User: The target is VapC9 PIN-like domain-containing protein.

Target sequence: MDELEMSRLLVLDSSVLFAIFEKDVPIDLSSIIDLVHPKRLVILSPCVEEIEGKMESGSLRERSIARSIIATIRKLGIDEEECELEVCDEAIISYCRGKRNVVVATLDNELKNRLLKEGIAVIYLRASKKPVLEEPQV

Starting nanobody, numbered sequentially: EVQLVESGGGLVQAGGSLRLSCAASGSNISEHRMRWYRQAPGKQRELVASISFSGLIYYVDSVKGRFTISRDNAENTLYLQMNSLKPEDTAVYYCWDRRISGLSPDYWGQGTQVTVSS

Modelled complex:
């Protein structure tokens, strides 16, 4: 059995999805996917609820972007994983804790640093606006 | 104020089907995530299925392809269609609601017993 085919989950933070779809960053979801070649894409339920909150109470632009993100989740078959925690960042930390086969995509530096301290690989943007996969230190 | 009333449980032979209903009042189920949980004797309550505000659906692996969650917004009722039932599906099934995430408590129904005989 090929270990690489079974090894990687890509966990998406809602903030990176908003930034990509608002076109606030010069990257798209495919460039993040191509950096990791994951077997599954995952979004956690509290992060879905953040996106859905914008569908209800956001500006017209935010509502349109949130609907586009939800449509993309369906089209790409991004797996929603249920988490009882209510805050997206905390859910990501809890979900990933103890797993070595996950990579988190986020633009939140605090979340990135917390994940790296937990031994979790992270995709983020450098100052050059290029996505970077950072593995936790040994 | 939120009340959830489950119904539709019963005794059924393996391979059979049941449709559970959860009638809600004091909460508009179309406006937030709804969940089904189950609890077998001597075990912790476990999530079975959920449906998000926008209609994204989750199932635990053991029920995928056999169970279908849905809701009827006009009747304010959540459903769980359970097909190809197995003895390991035997449990009390609970409907779950959290009207306002982060602000309201979790609301649970009284549960409905599902017993699957082999």
């Amino acid at each position: 059995m090929d270990e690489l085919e079974m090894s990687r989950l890509l966990v998406l933070d809602s903030s990176v999805l908003f930034a990509i779809f608002e076109k606030d960053v010069p990257i798209d979801l495919s460039s993040i996917i191509d950096l990791v070649h994951p077997k599954r894409l995952v979004i956690l339920s509290p992060c879905v609820e953040e996106i859905e909150g914008k569908m209800e109470s956001g500006s017209l632009r935010e509502r349109s972007i949130a609907r586009s993100i939800i449509a993309t989740i369906r089209k790409l078959g991004i797996d929603e994983e249920e988490c009882e925690l209510e805050v997206c960042d905390e859910a990501i930390i809890s979900y990933c804790r103890g797993k070595r086969n996950v990579v988190v995509a986020t633009l939140d530096n605090e979340l990135k640093n917390r994940l790296l301290k937990e031994g979790i690989a992270v995709i983020y943007l450098r100052a050059s606006k290029k996505p970077v996969l950072e593995e936790p230190q040994v | 104020e939120v009340q959830l009333v489950e119904s539709g449980g019963g005794l059924v032979q393996a391979g059979g089907s049941l449709r559970l209903s959860c009638a809600a009042s004091g909460s508009n189920i179309s406006e937030h995530r709804m969940r089904w949980y189950r609890q077998a004797p001597g075990k912790q309550r476990e999530l079975v299925a959920s449906i998000s505000f926008s209609g994204l659906i989750y199932y635990v692996d053991s029920v995928k392809g056999r169970f279908t969650i849905s809701r009827d917004n006009a009747e304010n009722t959540l459903y769980l269609q359970m097909n190809s039932l197995k003895p390991e599906d035997t449990a009390v099934y609970y409907c779950w609601d959290r009207r306002i995430s982060g602000l309201s408590p979790d609301y649970w129904g009284q549960g409905t017993q599902v017993t699957v005989s082999s």

Expert: Every structure and binding outcome here is predicted, not measured.

User: Binder Ser54 hydrogen-bonds to target Glu52 and Arg74, Tyr58 rests against target Glu82, and Gly102 has no steady partner. Would p.Ser54Ala, p.Tyr58Lys and p.Gly102Leu strengthen the grip?

Expert: No, the predicted grip weakens greatly, so the starting design remains the reference, our best so far. No reliable pose emerges. Losing the ring against target Glu82 may contribute, but the edits cannot be separated.

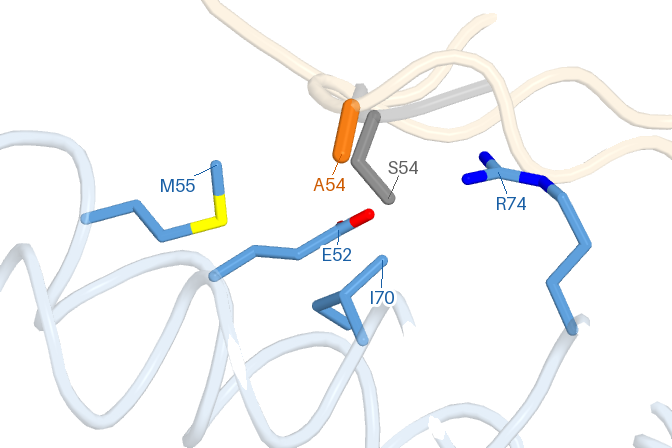
Here p.Ser54Ala appears near target Glu52 and Arg74, with the old side chain gray, the new orange and target residues blue. Only one of the repeated predictions is pictured each time, with dashes for its possible hydrogen bonds; only those that persist from model to model count as bonds in the text.

User: Binder Arg35 salt-bridges target Glu82, Phe53 touches target Glu52, Met55 and Glu56, and Leu56 touches target Val48, Ile73 and Arg74. Do p.Arg35Gly, p.Phe53Tyr and p.Leu56Tyr make a weaker binder?

Expert: Yes, a far weaker one in prediction, with no dependable placement. Glycine cannot supply the charge pair, and tyrosine may crowd leucine's largely hydrophobic patch.

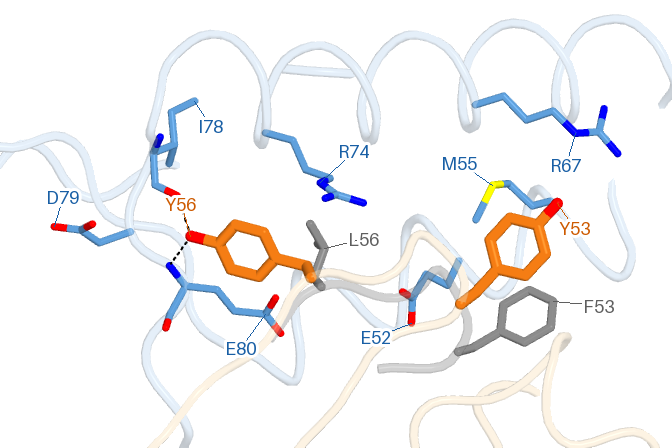
Edits p.Leu56Tyr and p.Phe53Tyr appear with target Glu52, Met55 and Arg74.

User: Binder Ser52 hydrogen-bonds to target Glu52, while Leu56 covers that hydrophobic patch. Do p.Ser52Gly and p.Leu56Met push affinity up or down?

Expert: Predicted affinity goes sharply down, leaving the contacts uncertain. Glycine removes the hydroxyl and may loosen the CDR2 loop.

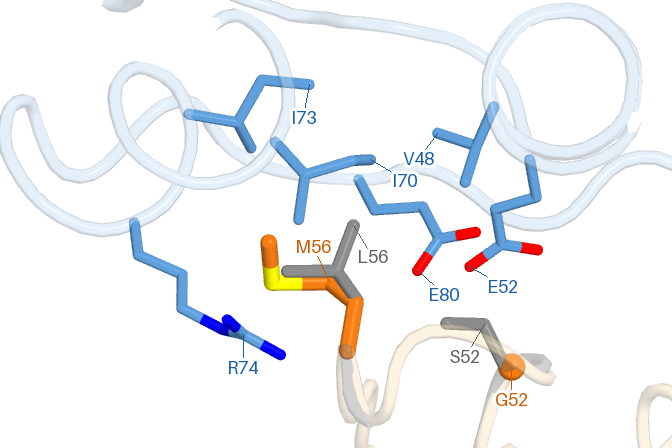
Edits p.Leu56Met and p.Ser52Gly are overlaid on the reference pose near target Val48, Glu52 and Ile73.

User: Binder Ser52 and Phe53 both contact target Glu52. What's the outcome of p.Ser52Arg with p.Phe53Asn?

Expert: A large predicted reduction in binding, with no convincing complex. Arginine complements glutamate in charge, but may be too long for serine's place.

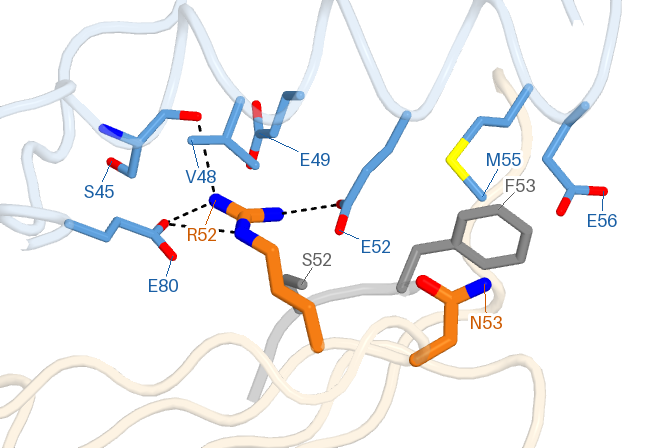
Edits p.Ser52Arg and p.Phe53Asn appear with target Glu49, Glu52 and Met55.

User: Is the candidate with p.Ser52His, p.Phe53Gln and p.Gly102Asn stronger? It changes those same partners of target Glu52, plus a noncontacting CDR3 glycine.

Expert: No, it is modelled as much weaker and finds no settled position. These polar replacements perhaps cannot reproduce serine's hydrogen-bond geometry.

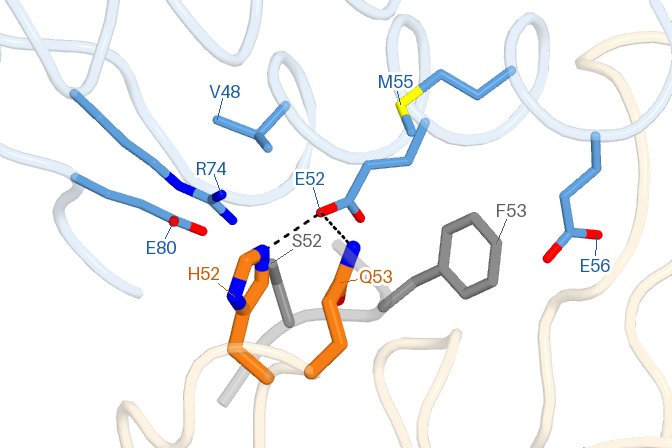
Edits p.Ser52His and p.Phe53Gln appear with target Glu52, Met55 and Glu56.

User: Binder Ser101 grazes target Glu86, while Ser52 bonds to target Glu52. Are p.Ser52Asn and p.Ser101His bad news?

Expert: Yes, very bad news for predicted binding. No trustworthy pose results. Even asparagine may be too large at binder position 52, though the histidine could also hurt.

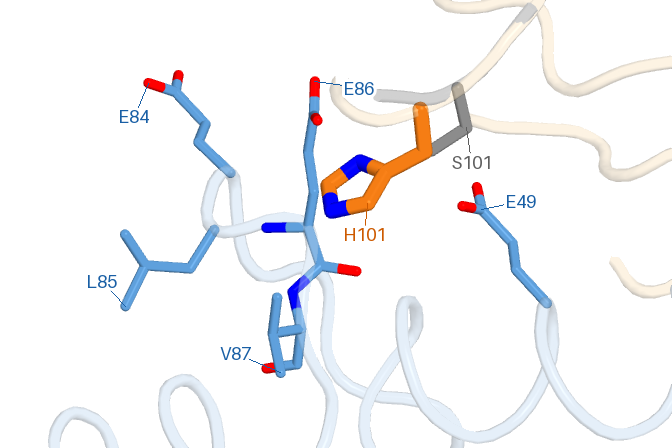
Edit p.Ser101His is overlaid on the reference pose near target Glu84 and Glu86.

User: Binder Phe53 lies against target Glu52, Met55 and Glu56, Gly55 brushes target Arg74, and Leu103 lacks steady contact. Would p.Phe53Val, p.Gly55Ala and p.Leu103Gly strengthen the grip?

Expert: Yes, predicted binding strengthens, and this candidate becomes the reference. Binder Val53 makes a backbone hydrogen bond to target Glu52, Ala55 still only brushes target Arg74, and Gly103 stays free. Binder Ser54 loses contact with target Met55, and binder Arg98 loses its salt bridge to target Glu86. The smaller valine may let the backbone sit better against the helix, but no edit earns sole credit.

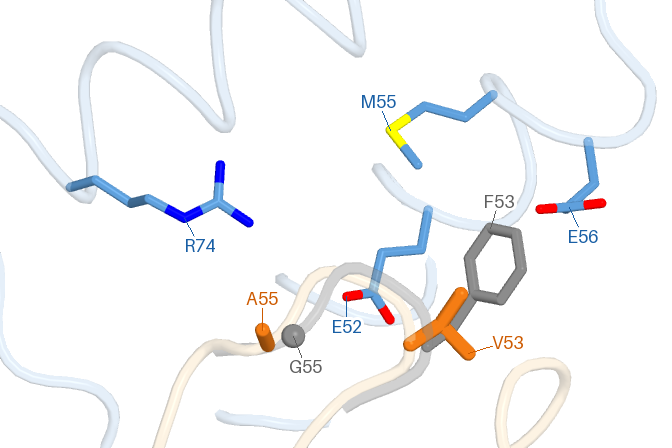
Edits p.Phe53Val and p.Gly55Ala appear with target Glu52, Met55, Glu56 and Arg74.

User: Binder Ser54 still bonds to target Glu52 and Arg74, while binder Glu31 and Gly102 lack steady partners. Do p.Glu31Gly, p.Ser54Ala and p.Gly102Pro make it weaker?

Expert: Not weaker; it is predicted stronger, in fact, and becomes the reference. Binder Ala54 gives up the hydroxyl bond but keeps the backbone bonds and nestles against target Glu52 and Ile70. Binder Gly31 and Pro102 stay free, while Arg98 and Arg99 gain salt bridges to target Glu86. Shedding negative charge may suit this acidic surface, and proline may steady CDR3. Alanine's tolerance here suggests that the first candidate suffers from its other edits.

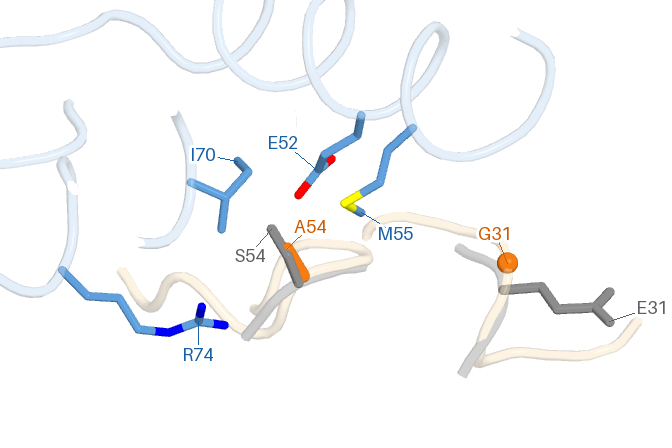
Edits p.Ser54Ala and p.Glu31Gly appear with target Glu52, Ile70 and Arg74.

User: Binder Ser52 and Val53 bond to target Glu52, and Leu56 touches target Val48 and Ile73. Do p.Ser52Gly, p.Val53Leu and p.Leu56Tyr move affinity up or down?

Expert: Far down, by prediction, with no clear binding mode. A missing hydroxyl and added bulk could both unseat CDR2.

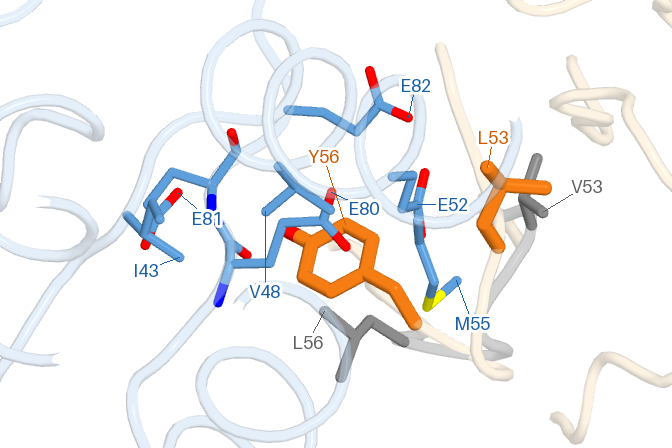
Edits p.Leu56Tyr and p.Val53Leu are overlaid on the reference pose near target Val48, Glu52 and Met55.

User: Binder Arg33 salt-bridges target Glu49, Glu80 and Glu82, and binder Ser50 and Tyr58 also contact that Glu82. What's the outcome of p.Arg33Lys, p.Ser50Tyr and p.Tyr58Arg?

Expert: A steep reduction in computed binding, without a credible pose. Lysine keeps the charge but lacks arginine's broad hydrogen-bonding group, and tyrosine may overfill serine's space.

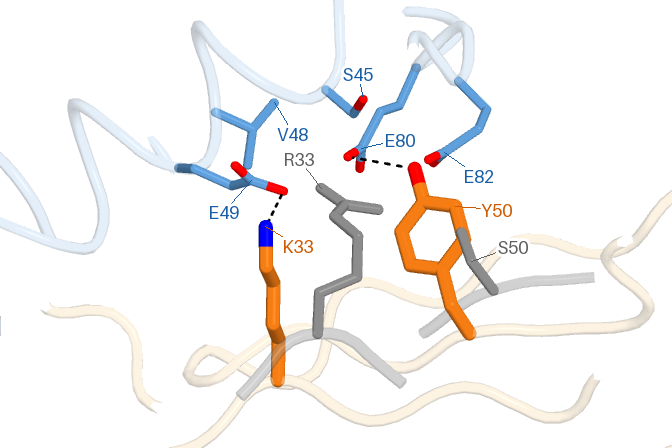
Edits p.Arg33Lys and p.Ser50Tyr appear with target Glu49, Glu80 and Glu82.

User: Binder Ser52 meets target Glu52, Leu56 meets target Val48 and Ile73, and Tyr58 meets target Glu81 and Glu82. Is a candidate with p.Ser52Arg, p.Leu56Phe and p.Tyr58Ile stronger?

Expert: No, it is expected to be far weaker. Its placement is unresolved, possibly because arginine and phenylalanine crowd the target's helices.

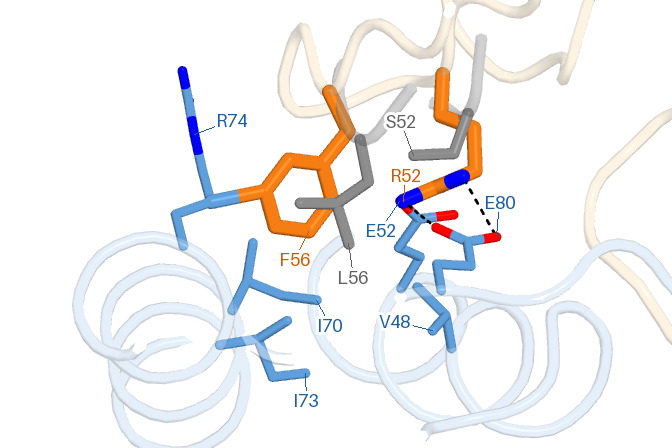
Edits p.Leu56Phe and p.Ser52Arg appear with target Val48, Glu52 and Ile73.

User: Binder Ala54 sits against target Glu52 and Ile70, Tyr58 against target Glu81 and Glu82, and Arg98 pairs with target Glu49 and Glu86. Are p.Ala54Tyr, p.Tyr58Arg and p.Arg98Met bad news?

Expert: Yes, predicted binding falls greatly, and no reliable contacts emerge. Tyrosine probably outgrows alanine's niche, and methionine cannot form salt bridges.

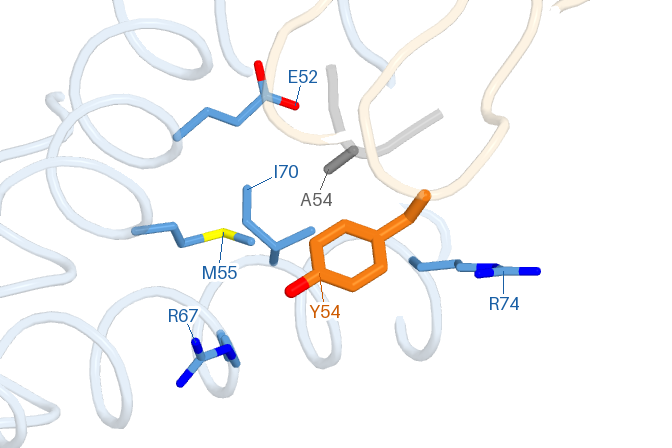
Edit p.Ala54Tyr appears with target Glu52, Ile70 and Arg74.

User: Binder Arg35 pairs with target Glu82, and Ala54 occupies that same niche. Would p.Arg35Tyr and p.Ala54Val strengthen the grip?

Expert: No, the modelled grip is much weaker, with the pose in doubt. The lost charge, valine's branching or both could be responsible.

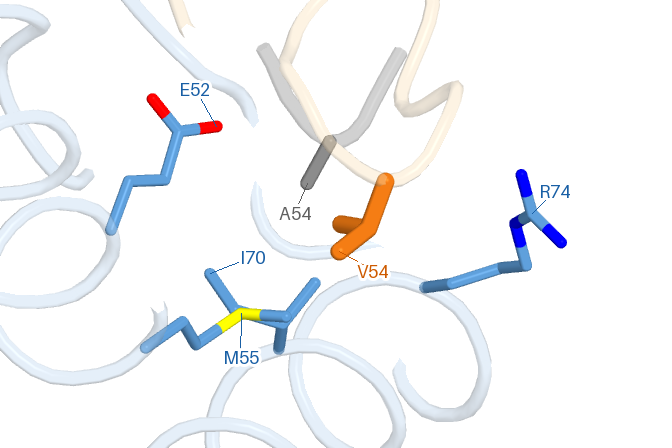
Edit p.Ala54Val appears with target Glu52, Met55, Ile70 and Arg74.

User: Do p.Arg35Leu and p.Ser52Ile, replacing partners of target Glu82 and Glu52 respectively, make a weaker binder?

Expert: Yes, far weaker in prediction, with no well-defined complex. Hydrocarbon side chains likely leave those carboxylates short of polar partners.

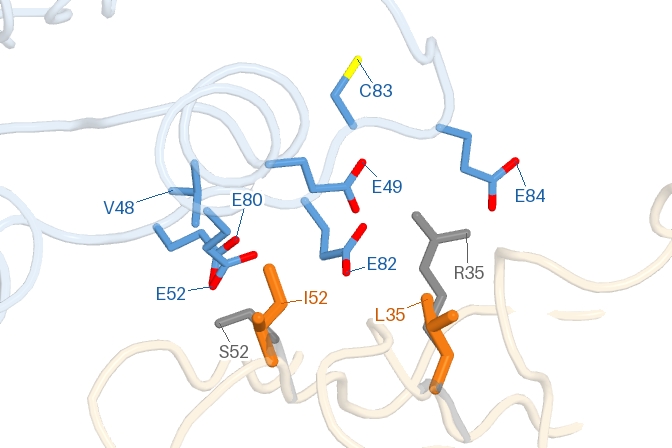
Edits p.Ser52Ile and p.Arg35Leu are overlaid on the reference pose near target Glu52 and Glu82.

User: Neither binder Met34 in CDR1 nor Asp106 in CDR3 steadily touches the target. Do p.Met34Leu and p.Asp106Ala push affinity up or down?

Expert: Predicted affinity goes up, making this the reference. Neither new residue makes steady contact, but binder Ile100 now rests on target Glu49 and Glu52, and Val53 reaches target Glu56. Binder Arg99 loses its bridge to target Glu86. The effect seems indirect, perhaps through loop shape or reduced negative charge.

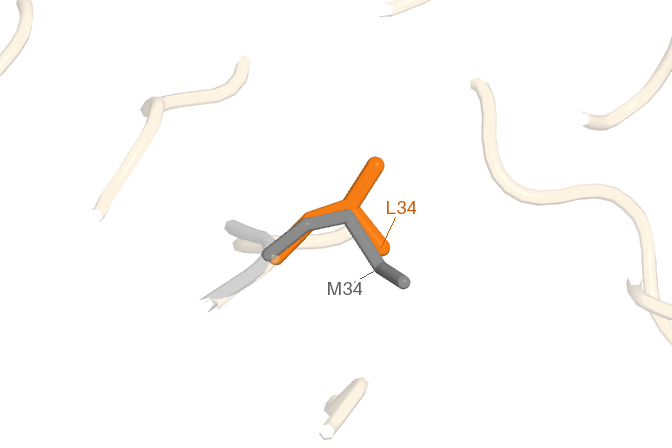
Edit p.Met34Leu appears with no target residue close enough to draw.

User: Binder Ser52 and Val53 bond to target Glu52, and the valine also touches target Glu56. What's the outcome of p.Ser52Asn with p.Val53Tyr?

Expert: A large reduction in predicted binding, so the reference stands. No dependable pose appears; both larger residues may push CDR2 off the helix.

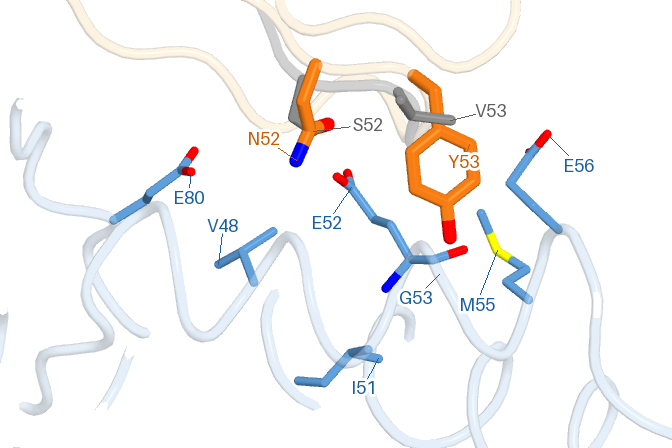
Edits p.Val53Tyr and p.Ser52Asn are overlaid on the reference pose near target Glu52, Met55 and Glu56.

User: Which design is best overall, and what does this target want?

Expert: The current reference is predicted to bind far better than the start, with a confidently modelled interface. It carries p.Glu31Gly, p.Met34Leu, p.Phe53Val, p.Ser54Ala, p.Gly55Ala, p.Gly102Pro, p.Leu103Gly and p.Asp106Ala.

Final sequence: EVQLVESGGGLVQAGGSLRLSCAASGSNISGHRLRWYRQAPGKQRELVASISVAALIYYVDSVKGRFTISRDNAENTLYLQMNSLKPEDTAVYYCWDRRISPGSPAYWGQGTQVTVSS

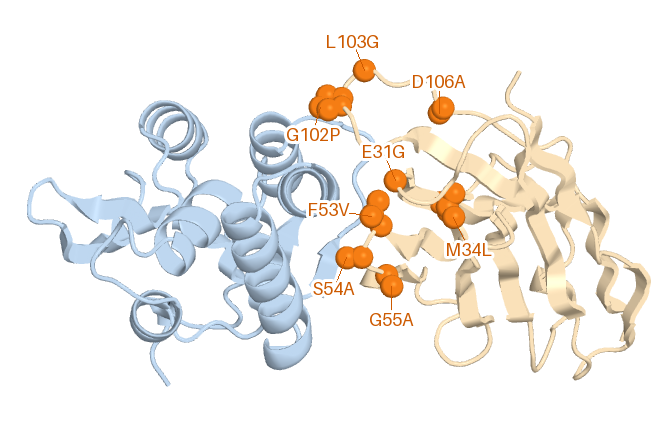
The final complex shows the target pale blue, the binder pale orange and side chains changed from the start as orange spheres.

The predictions favor arginines at binder positions 33, 35 and 98, facing target Glu49, Glu80, Glu82 and Glu84. They favor small hydroxyl donors at binder positions 50 and 52, for target Glu82 and Glu52 respectively. Binder Val53, Ala54, Leu56 and Ile100 supply aliphatic packing against the helices, while binder Leu47 and Tyr58 lie against target Glu82. Removing noncontacting acidic residues from the binder may also help.

The predictions disfavor replacing binder Ser52 or Tyr58, losing the interface arginines, enlarging Ala54 or putting aromatic rings at position 56. Because every candidate combines edits, these preferences remain inferences.